# A minibinder for a bacterial mismatch-specific DNA glycosylase

A binder for this site on a bacterial mismatch-specific DNA glycosylase faced a mixed chemical problem. Aromatic rings, prolines and aliphatic side chains offered nonpolar surface to cover, but among them lay charges of both signs and polar backbone groups, which are costly to bury without a partner.

Target sequence: MDDIIAADLRALIVTINPAARSAEIGHAFSSPGNPFWWLLHVSGLTPEQLAPSEERRLLDFGLGLASTVQRATGAAGELSAGERRAGADDVRRLVSRYRPRLVALLGLTLYPVYVPGGSSGGPGLKPERLEGAELYVLPNPSGRNRAYPGFDRKLVWYQDLAAHLARARSIDDR

Starting binder sequence: MRRRSRAEREENRERWLELIDELQEYILRRSERSGPSPKALRRLRRLYRRLKRAIRRGEITSDERVYKAMGALYKAFLKFRR

Backbone model:
Amino acid sequence: MDDIIAADLRALIVTINPAARSAEIGHAFSSPGNPFWWLLHVSGLTPEQLAPSEERRLLDFGLGLASTVQRATGAAGELSAGERRAGADDVRRLVSRYRPRLVALLGLTLYPVYVPGGSSGGPGLKPERLEGAELYVLPNPSGRNRAYPGFDRKLVWYQDLAAHLARARSIDDR
Amino acid sequence: MRRRSRAEREENRERWLELIDELQEYILRRSERSGPSPKALRRLRRLYRRLKRAIRRGEITSDERVYKAMGALYKAFLKFRR
């Protein structure tokens, strides 16, 4: 599965790695019942409901999607710390090259991978920047996320991101 | 890509039904604040039940169709709310 990226995105959404079932299907977040695409729509991050097969249409809405590690697994715990660090360096190079306004890390466990020693807890906008881009942490869409169970607990952060992106215009709008 | 097994298809249906239940709960919660009329709410409930029934019966076999149906239901809620 290829990264979905272009210059000057409003936000680049960054995941840890592809799920094995999504890799078999060939599209991100395509496991049945995954709320990711629905969270994007209901939050307003996308103006219409996308299916996984329409993932490249994210670019039409100023959004991109990249994996930290390209290797698909059944569980993210199968990835070594070295793989995670190397993958984060790859993403930093993408951010330097394509200059998205904001990077949205999908899952709280990604924050320490990109910001070792960062002290900010929970989802939300982070004080650190990633290669000049703003940094935001979204709850993982997985239904098994015990810290952010259920749709409501996840959605509030996707809505907050959408509101943030709507308020702060790109430098190019000056 | 290999064909999905019967067991995989059944598991997939259950996962989608769980997600759709979350959608219904979200819509009901939002309806309490600035909700659709009672008539419109009954229509939304009928649409919700029809979607779940189609999934249980295997009449919707495409993940894409499930997501698009969920999107249509949400758009209907937004329109009826106004």
């Amino acid at each position: 599965m290829d990264d979905i990226i272009a210059a000057d995105l409003r936000a680049l959404i960054v995941t840890i790695n592809p799920a094995a079932r999504s890799a078999e299907i060939g599209h991100a977040f395509s496991s049945p019942g995954n709320p990711f695409w629905w969270l994007l729509h209901v939050s307003g991050l996308t103006p219409e409901q996308l299916a996984p097969s329409e993932e490249r249409r994210l670019l039409d809405f100023g959004l991109g999607l990249a994996s930290t590690v390209q290797r698909a697994t059944g569980a993210a715990g199968e990835l070594s710390a070295g793989e995670r660090r190397a993958g984060a360096d790859d993403v930093r190079r993408l951010v330097s090259r394509y200059r998205p306004r904001l990077v949205a890390l999908l899952g709280l466990t990604l924050y320490p991978v990109y910001v070792p020693g960062g002290s900010s807890g929970g989802p939300g906008l982070k004080p650190e920047r990633l290669e000049g881009a703003e940094l935001y942490v979204l709850p993982n869409p997985s239904g098994r996320n015990r810290a952010y169970p259920g749709f409501d607990r996840k959605l509030v952060w996707y809505q907050d991101l959408a509101a943030h992106l709507a308020r702060a215009r790109s430098i190019d709008d000056r | 890509m290999r064909r999905r097994s019967r067991a995989e298809r059944e598991e997939n249906r259950e996962r989608w039904l769980e997600l759709i239940d979350e959608l219904q709960e979200y819509i009901l919660r939002r309806s309490e604040r600035s909700g659709p009329s009672p008539k419109a709410l009954r229509r939304l409930r009928r649409l919700y039940r029809r979607l779940k029934r189609a999934i249980r019966r295997g009449e919707i076999t495409s993940d894409e169709r499930v997501y698009k149906a969920m999107g249509a239901l949400y758009k209907a809620f937004l329109k009826f709310r106004r």

The 82-residue minibinder met the site with helices 1 and 3, and each mutant was built from, and compared with, the best design so far. All structures and outcomes here were computed, and no binding was measured.

## 1. R15→Q

With R15→Q introduced, the predicted verdict for binding was no change, and the mutation was dropped. The helix 1 arginine had only grazed target P32 and G33. Glutamine settled against P32, while binder W16 lost contact with G33.

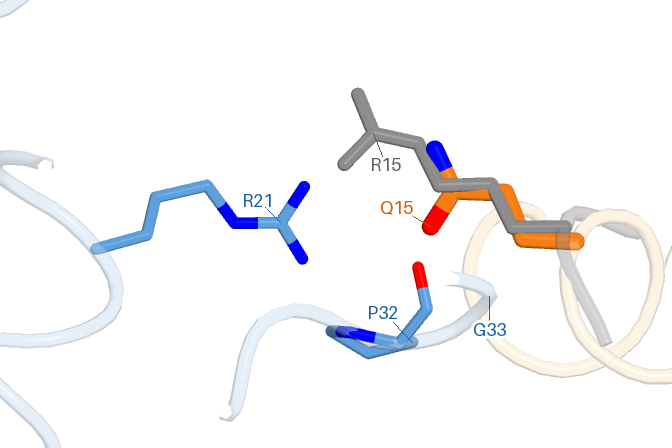
R15→Q near target R21, P32 and G33, with the old side chain gray, the new one orange and target residues blue. In every panel, a dashed line is a polar contact in that particular model; the text follows the consensus of the predictions, so the two can differ.

## 2. E64→N

Variant E64→N behaved in the model as an equivalent binder and was not kept. In helix 3, asparagine preserved the glutamate's contact with target A51 and its hydrogen bond to S53. It also removed a negative charge near target E54, but that repulsion apparently cost little.

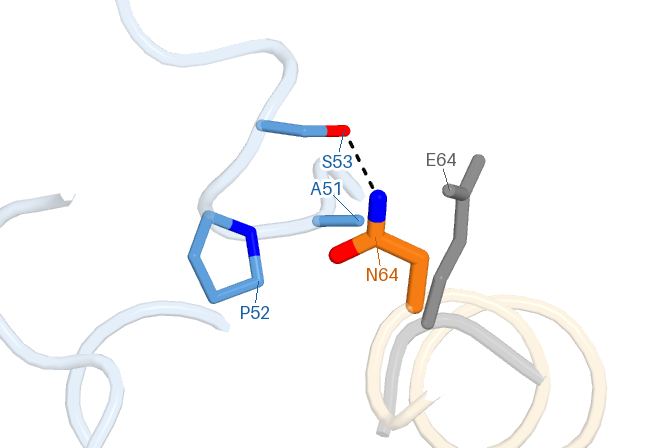
E64→N beside target A51, P52 and S53.

## 3. R15→N

The R15→N substitution was predicted to be neutral for affinity, so arginine stayed. Like glutamine, the shorter amide rested on target P32 while binder W16 let go of G33. Neither length nor charge seemed important here.

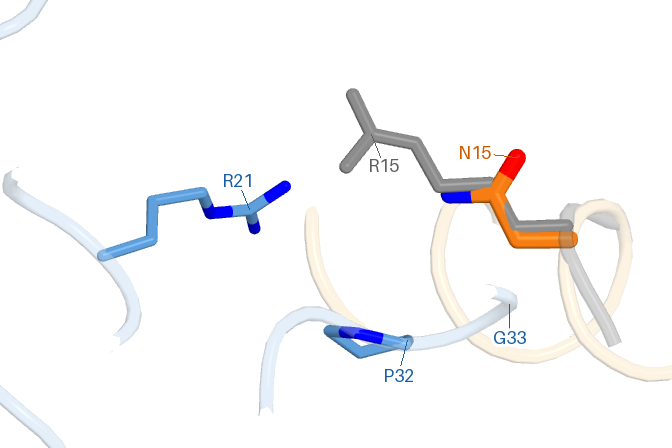
R15→N near target R21, P32 and G33.

## 4. N12→M/L19→Y

In the modelled complex, N12→M/L19→Y bound far less favorably and was discarded. On helix 1, methionine touched target P32 as asparagine had. Tyrosine kept leucine's contacts with target G33 and P35, reached W38 and hydrogen-bonded to the G33 backbone. Binder R15 gained contact with target G33, and binder W16 lost P32. These contacts did not explain the decline, and neither mutation was tested alone.

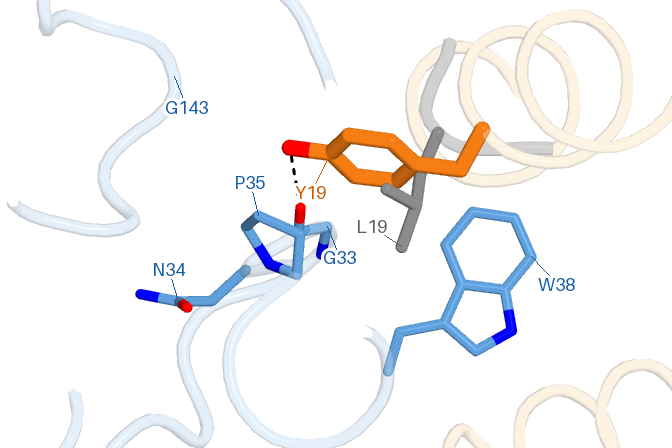
The L19→Y mutation among target G33, N34, P35 and W38.

## 5. E22→V/L23→K

When E22→V/L23→K was introduced, the computed verdict was severe impairment, and the pair was rejected. Valine retained the helix 1 contact with target F151 and added Y148. Lysine lay against target W38, as leucine had, and hydrogen-bonded to Q49. Burying a charge beside tryptophan may have been costly, but valine's poor helix propensity could also have contributed.

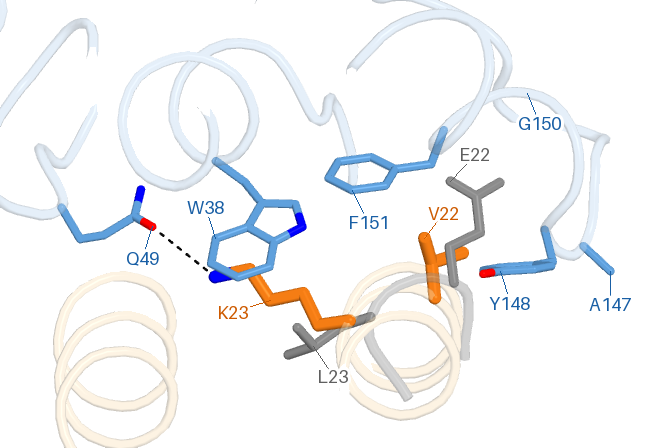
E22→V/L23→K with target W38, Q49, Y148 and F151.

## 6. N12→D

Variant N12→D behaved as an improved binder in the prediction and became the best design so far. Aspartate, nearly identical to asparagine in shape, held the contact with target P32 and added a salt bridge to R21. Binder R4 also came against that arginine. The new charge pair was the likeliest source of the gain.

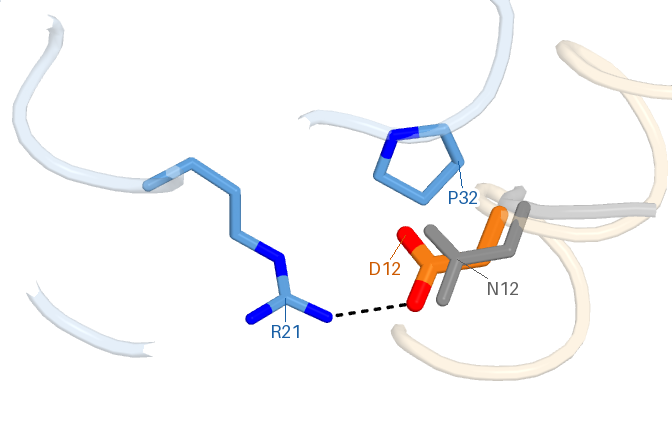
N12→D beside target R21 and P32.

## 7. M1→E

The M1→E substitution left predicted affinity essentially unchanged and was not adopted. Neither residue, at the tip of the binder's N-terminal loop, engaged the target consistently in this comparison, so the added charge had no evident partner.

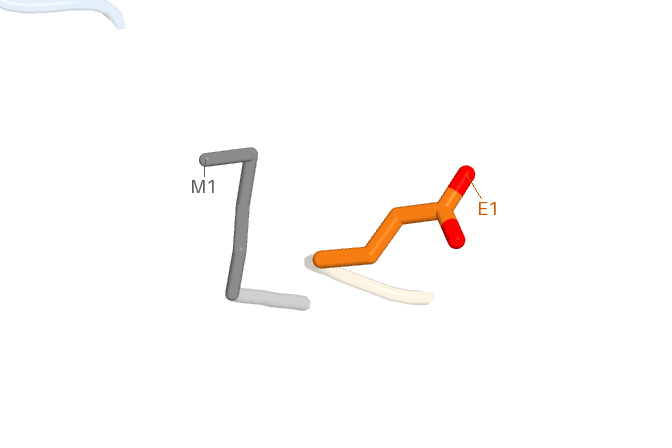
M1→E, with no target residue near enough to be drawn.

## 8. K68→R

In simulations, the K68→R mutant bound about as favorably as the best design so far, and lysine remained. From helix 3, lysine had hydrogen-bonded to the backbone of target Q49 and formed a salt bridge with E54, though it lay near the like-charged R57. Arginine kept the positive charge but no persistent contact, suggesting that those particular bonds were dispensable.

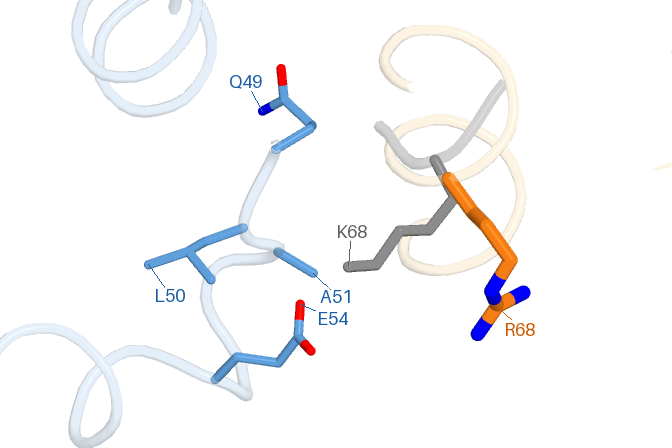
K68→R near target Q49, L50, A51 and E54.

## 9. L23→A

Introducing L23→A brought a predicted improvement in binding, and the mutation was carried forward. Leucine had touched target W38 and F151, whereas alanine in this model touched only W38. Binder D63 gained contact with target P52, and binder W16 lost G33. A small, helix-favoring residue may have let helix 1 sit more comfortably against the aromatic rings.

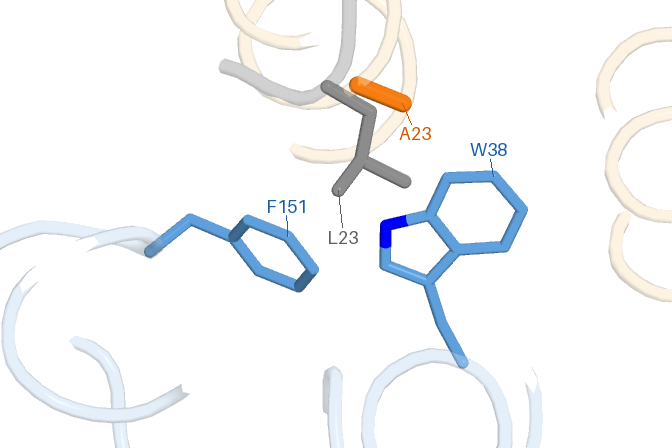
L23→A beside target W38 and F151.

## 10. L19→F/E22→Q

Variant L19→F/E22→Q was computed to be a better binder and became the best design so far. Phenylalanine extended leucine's reach from target G33 and P35 to W38 and F151. Glutamine stayed against target F151 but gave up glutamate's contact with G150 and its hydrogen bond to the F151 backbone.

Elsewhere, binder W16 regained target G33, binder I27 met target W38, and binder Y26 traded contact with target V42 for a hydrogen bond to Q159. Binder R15 and D63 left target P32 and P52, respectively. Broader aromatic contact was a plausible benefit, although neither mutation was isolated. The earlier tyrosine mutant differed in more than a hydroxyl, so it could not settle the matter.

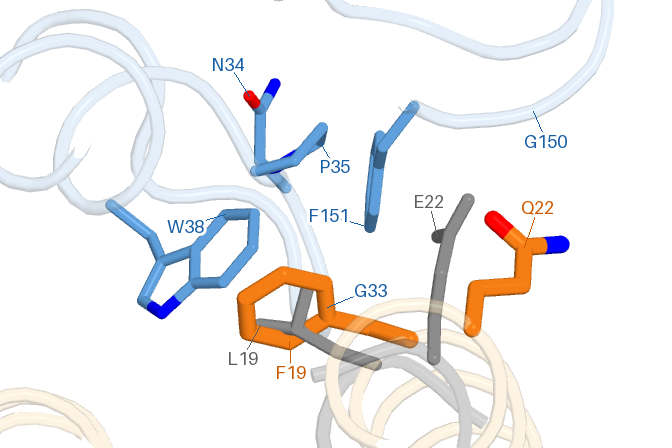
L19→F/E22→Q among target G33, P35, W38, G150 and F151.

## 11. D63→N

The D63→N substitution was neutral with respect to modelled affinity and was set aside. The helix 3 aspartate had skimmed target S30 and P32. Asparagine hydrogen-bonded to the S30 backbone, but such a peripheral bond may merely have replaced one with water.

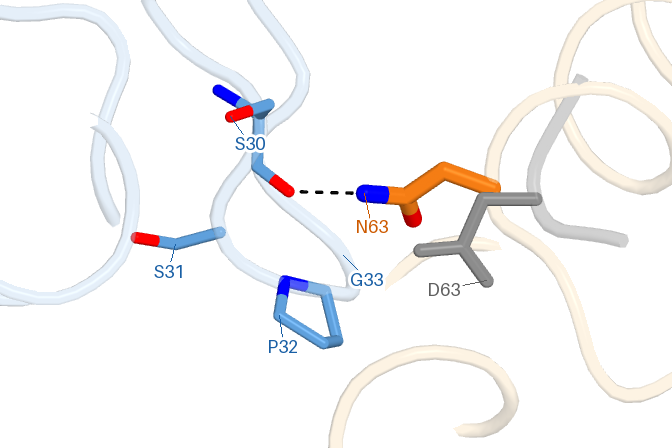
D63→N near target S30, S31, P32 and G33.

## 12. G71→N

In the predicted complex, the G71→N mutant bound much less favorably, so glycine was retained. Glycine had left helix 3 in only faint contact with target H41 and Q49. Asparagine hydrogen-bonded to the first and pressed against the second. Meanwhile, binder Y26 shifted toward target W38 and V42, losing its contact with D152 and its bond to Q159. The added side chain probably disturbed the fit of both helices.

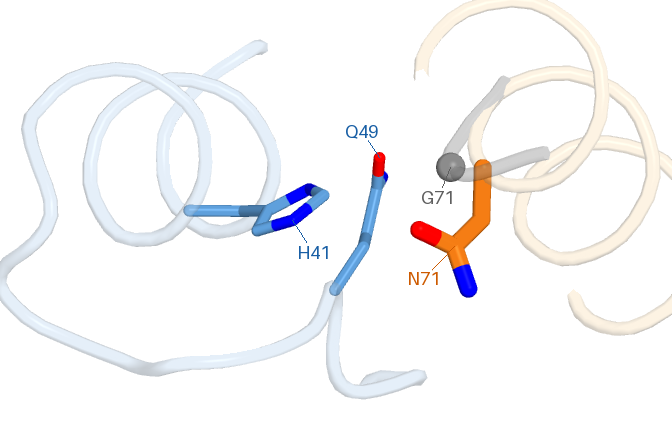
G71→N beside target H41 and Q49.

## 13. K68→S

With K68→S in place, the model's verdict was impaired binding, and the mutant was discarded. Serine lost the backbone hydrogen bond to target Q49 and the salt bridge to E54. Arginine had lost both without penalty, so the difference may have lain in side-chain length or a general attraction between positive charge and target E54.

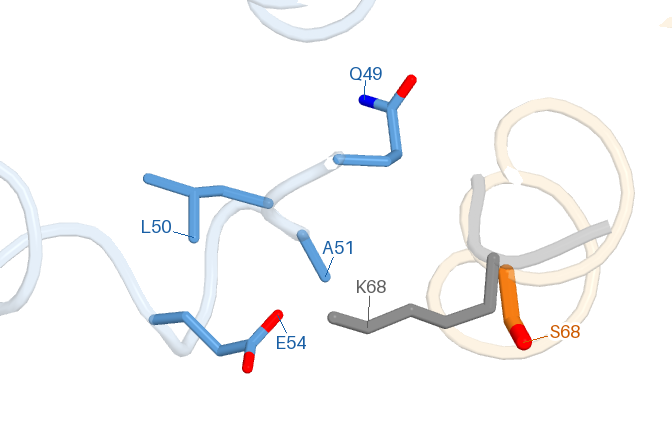
K68→S near target Q49, L50, A51 and E54.

## 14. I27→W

Variant I27→W behaved as a compromised binder in the calculation and was rejected. Tryptophan kept isoleucine's contact with target W38 and reached V42. However, binder Y26 lost its bond to target Q159, and binder R15 approached the like-charged target R144. The bulky ring may have nudged helix 1 out of position.

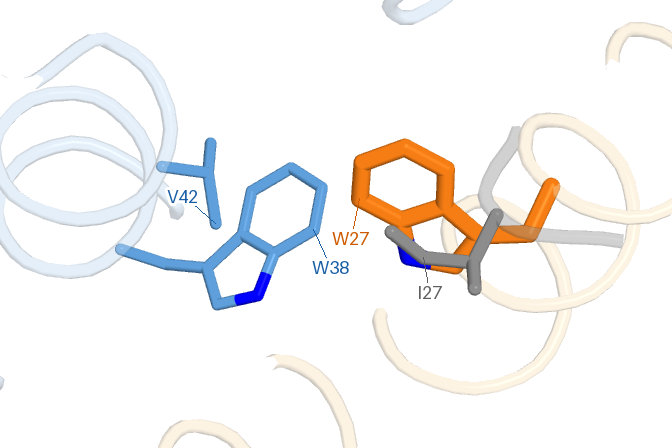
I27→W against target W38 and V42.

## 15. Y67→L

The Y67→L substitution had no appreciable effect on expected affinity, and tyrosine stayed. Leucine still covered target W37 and P52 but lost A51 and the hydrogen bond to the N34 backbone. Binder D63 gained a bond to the backbone of target G33. Either this compensated, or nonpolar contact was sufficient at this helix 3 position.

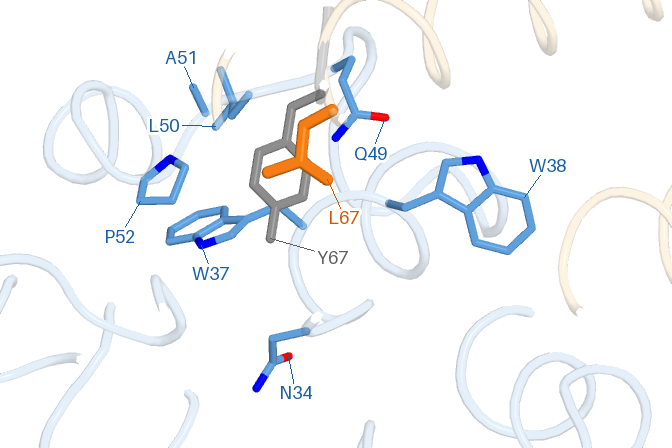
Y67→L among target N34, W37, A51 and P52.

## 16. E64→D

In simulations, the E64→D mutant bound about as well as the best design so far and was not kept. Both acids touched target A51. Aspartate avoided the close approach to target E54 and hydrogen-bonded to S53, as glutamate no longer did. As with asparagine, the tidier local chemistry brought no clear gain.

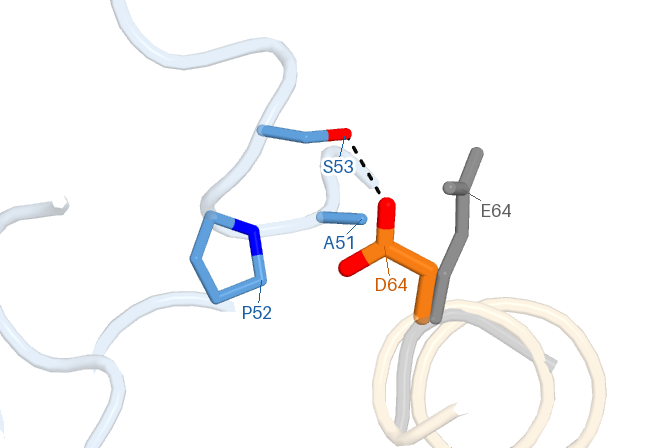
E64→D beside target A51, P52 and S53.

## The final design

The best design overall carried N12→D/L19→F/E22→Q/L23→A. It was predicted to bind far better than the starting design, and its interface was modelled with confidence.

Final binder sequence: MRRRSRAEREEDRERWLEFIDQAQEYILRRSERSGPSPKALRRLRRLYRRLKRAIRRGEITSDERVYKAMGALYKAFLKFRR

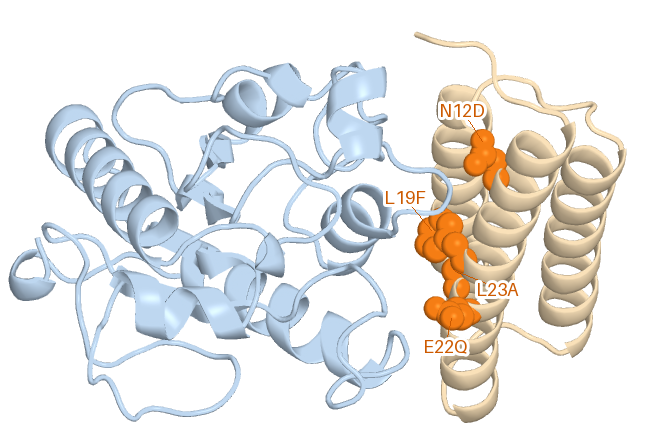
The whole final complex, with the target pale blue, the binder pale orange and the side chains that differ from the start as orange spheres.

## What this target wants

The predictions favored a close nonpolar fit around target P35, W38 and F151. On helix 1, this meant a small alanine at 23, isoleucine over tryptophan at 27, and phenylalanine at 19 in combination with glutamine at 22. Binder W16, Y26, M70 and Y74 supplied further cover, though none was mutated. On helix 3, position 67 accepted either tyrosine or leucine against target W37 and P52.

Around this center, the models favored an acid at binder position 12 for target R21 and a long, basic side chain at 68 near target E54. The untested binder R29 paired with target D152. Binder positions 1, 15, 63 and 64 tolerated the polar replacements tried.

The predictions argued against replacing binder G71 with asparagine, adding bulk at 27 or shortening 68 to serine, and against the pairs N12→M/L19→Y and E22→V/L23→K. Each of the most damaging mutants gained a hydrogen bond, so a new bond was a poor guide unless the surrounding fit was preserved.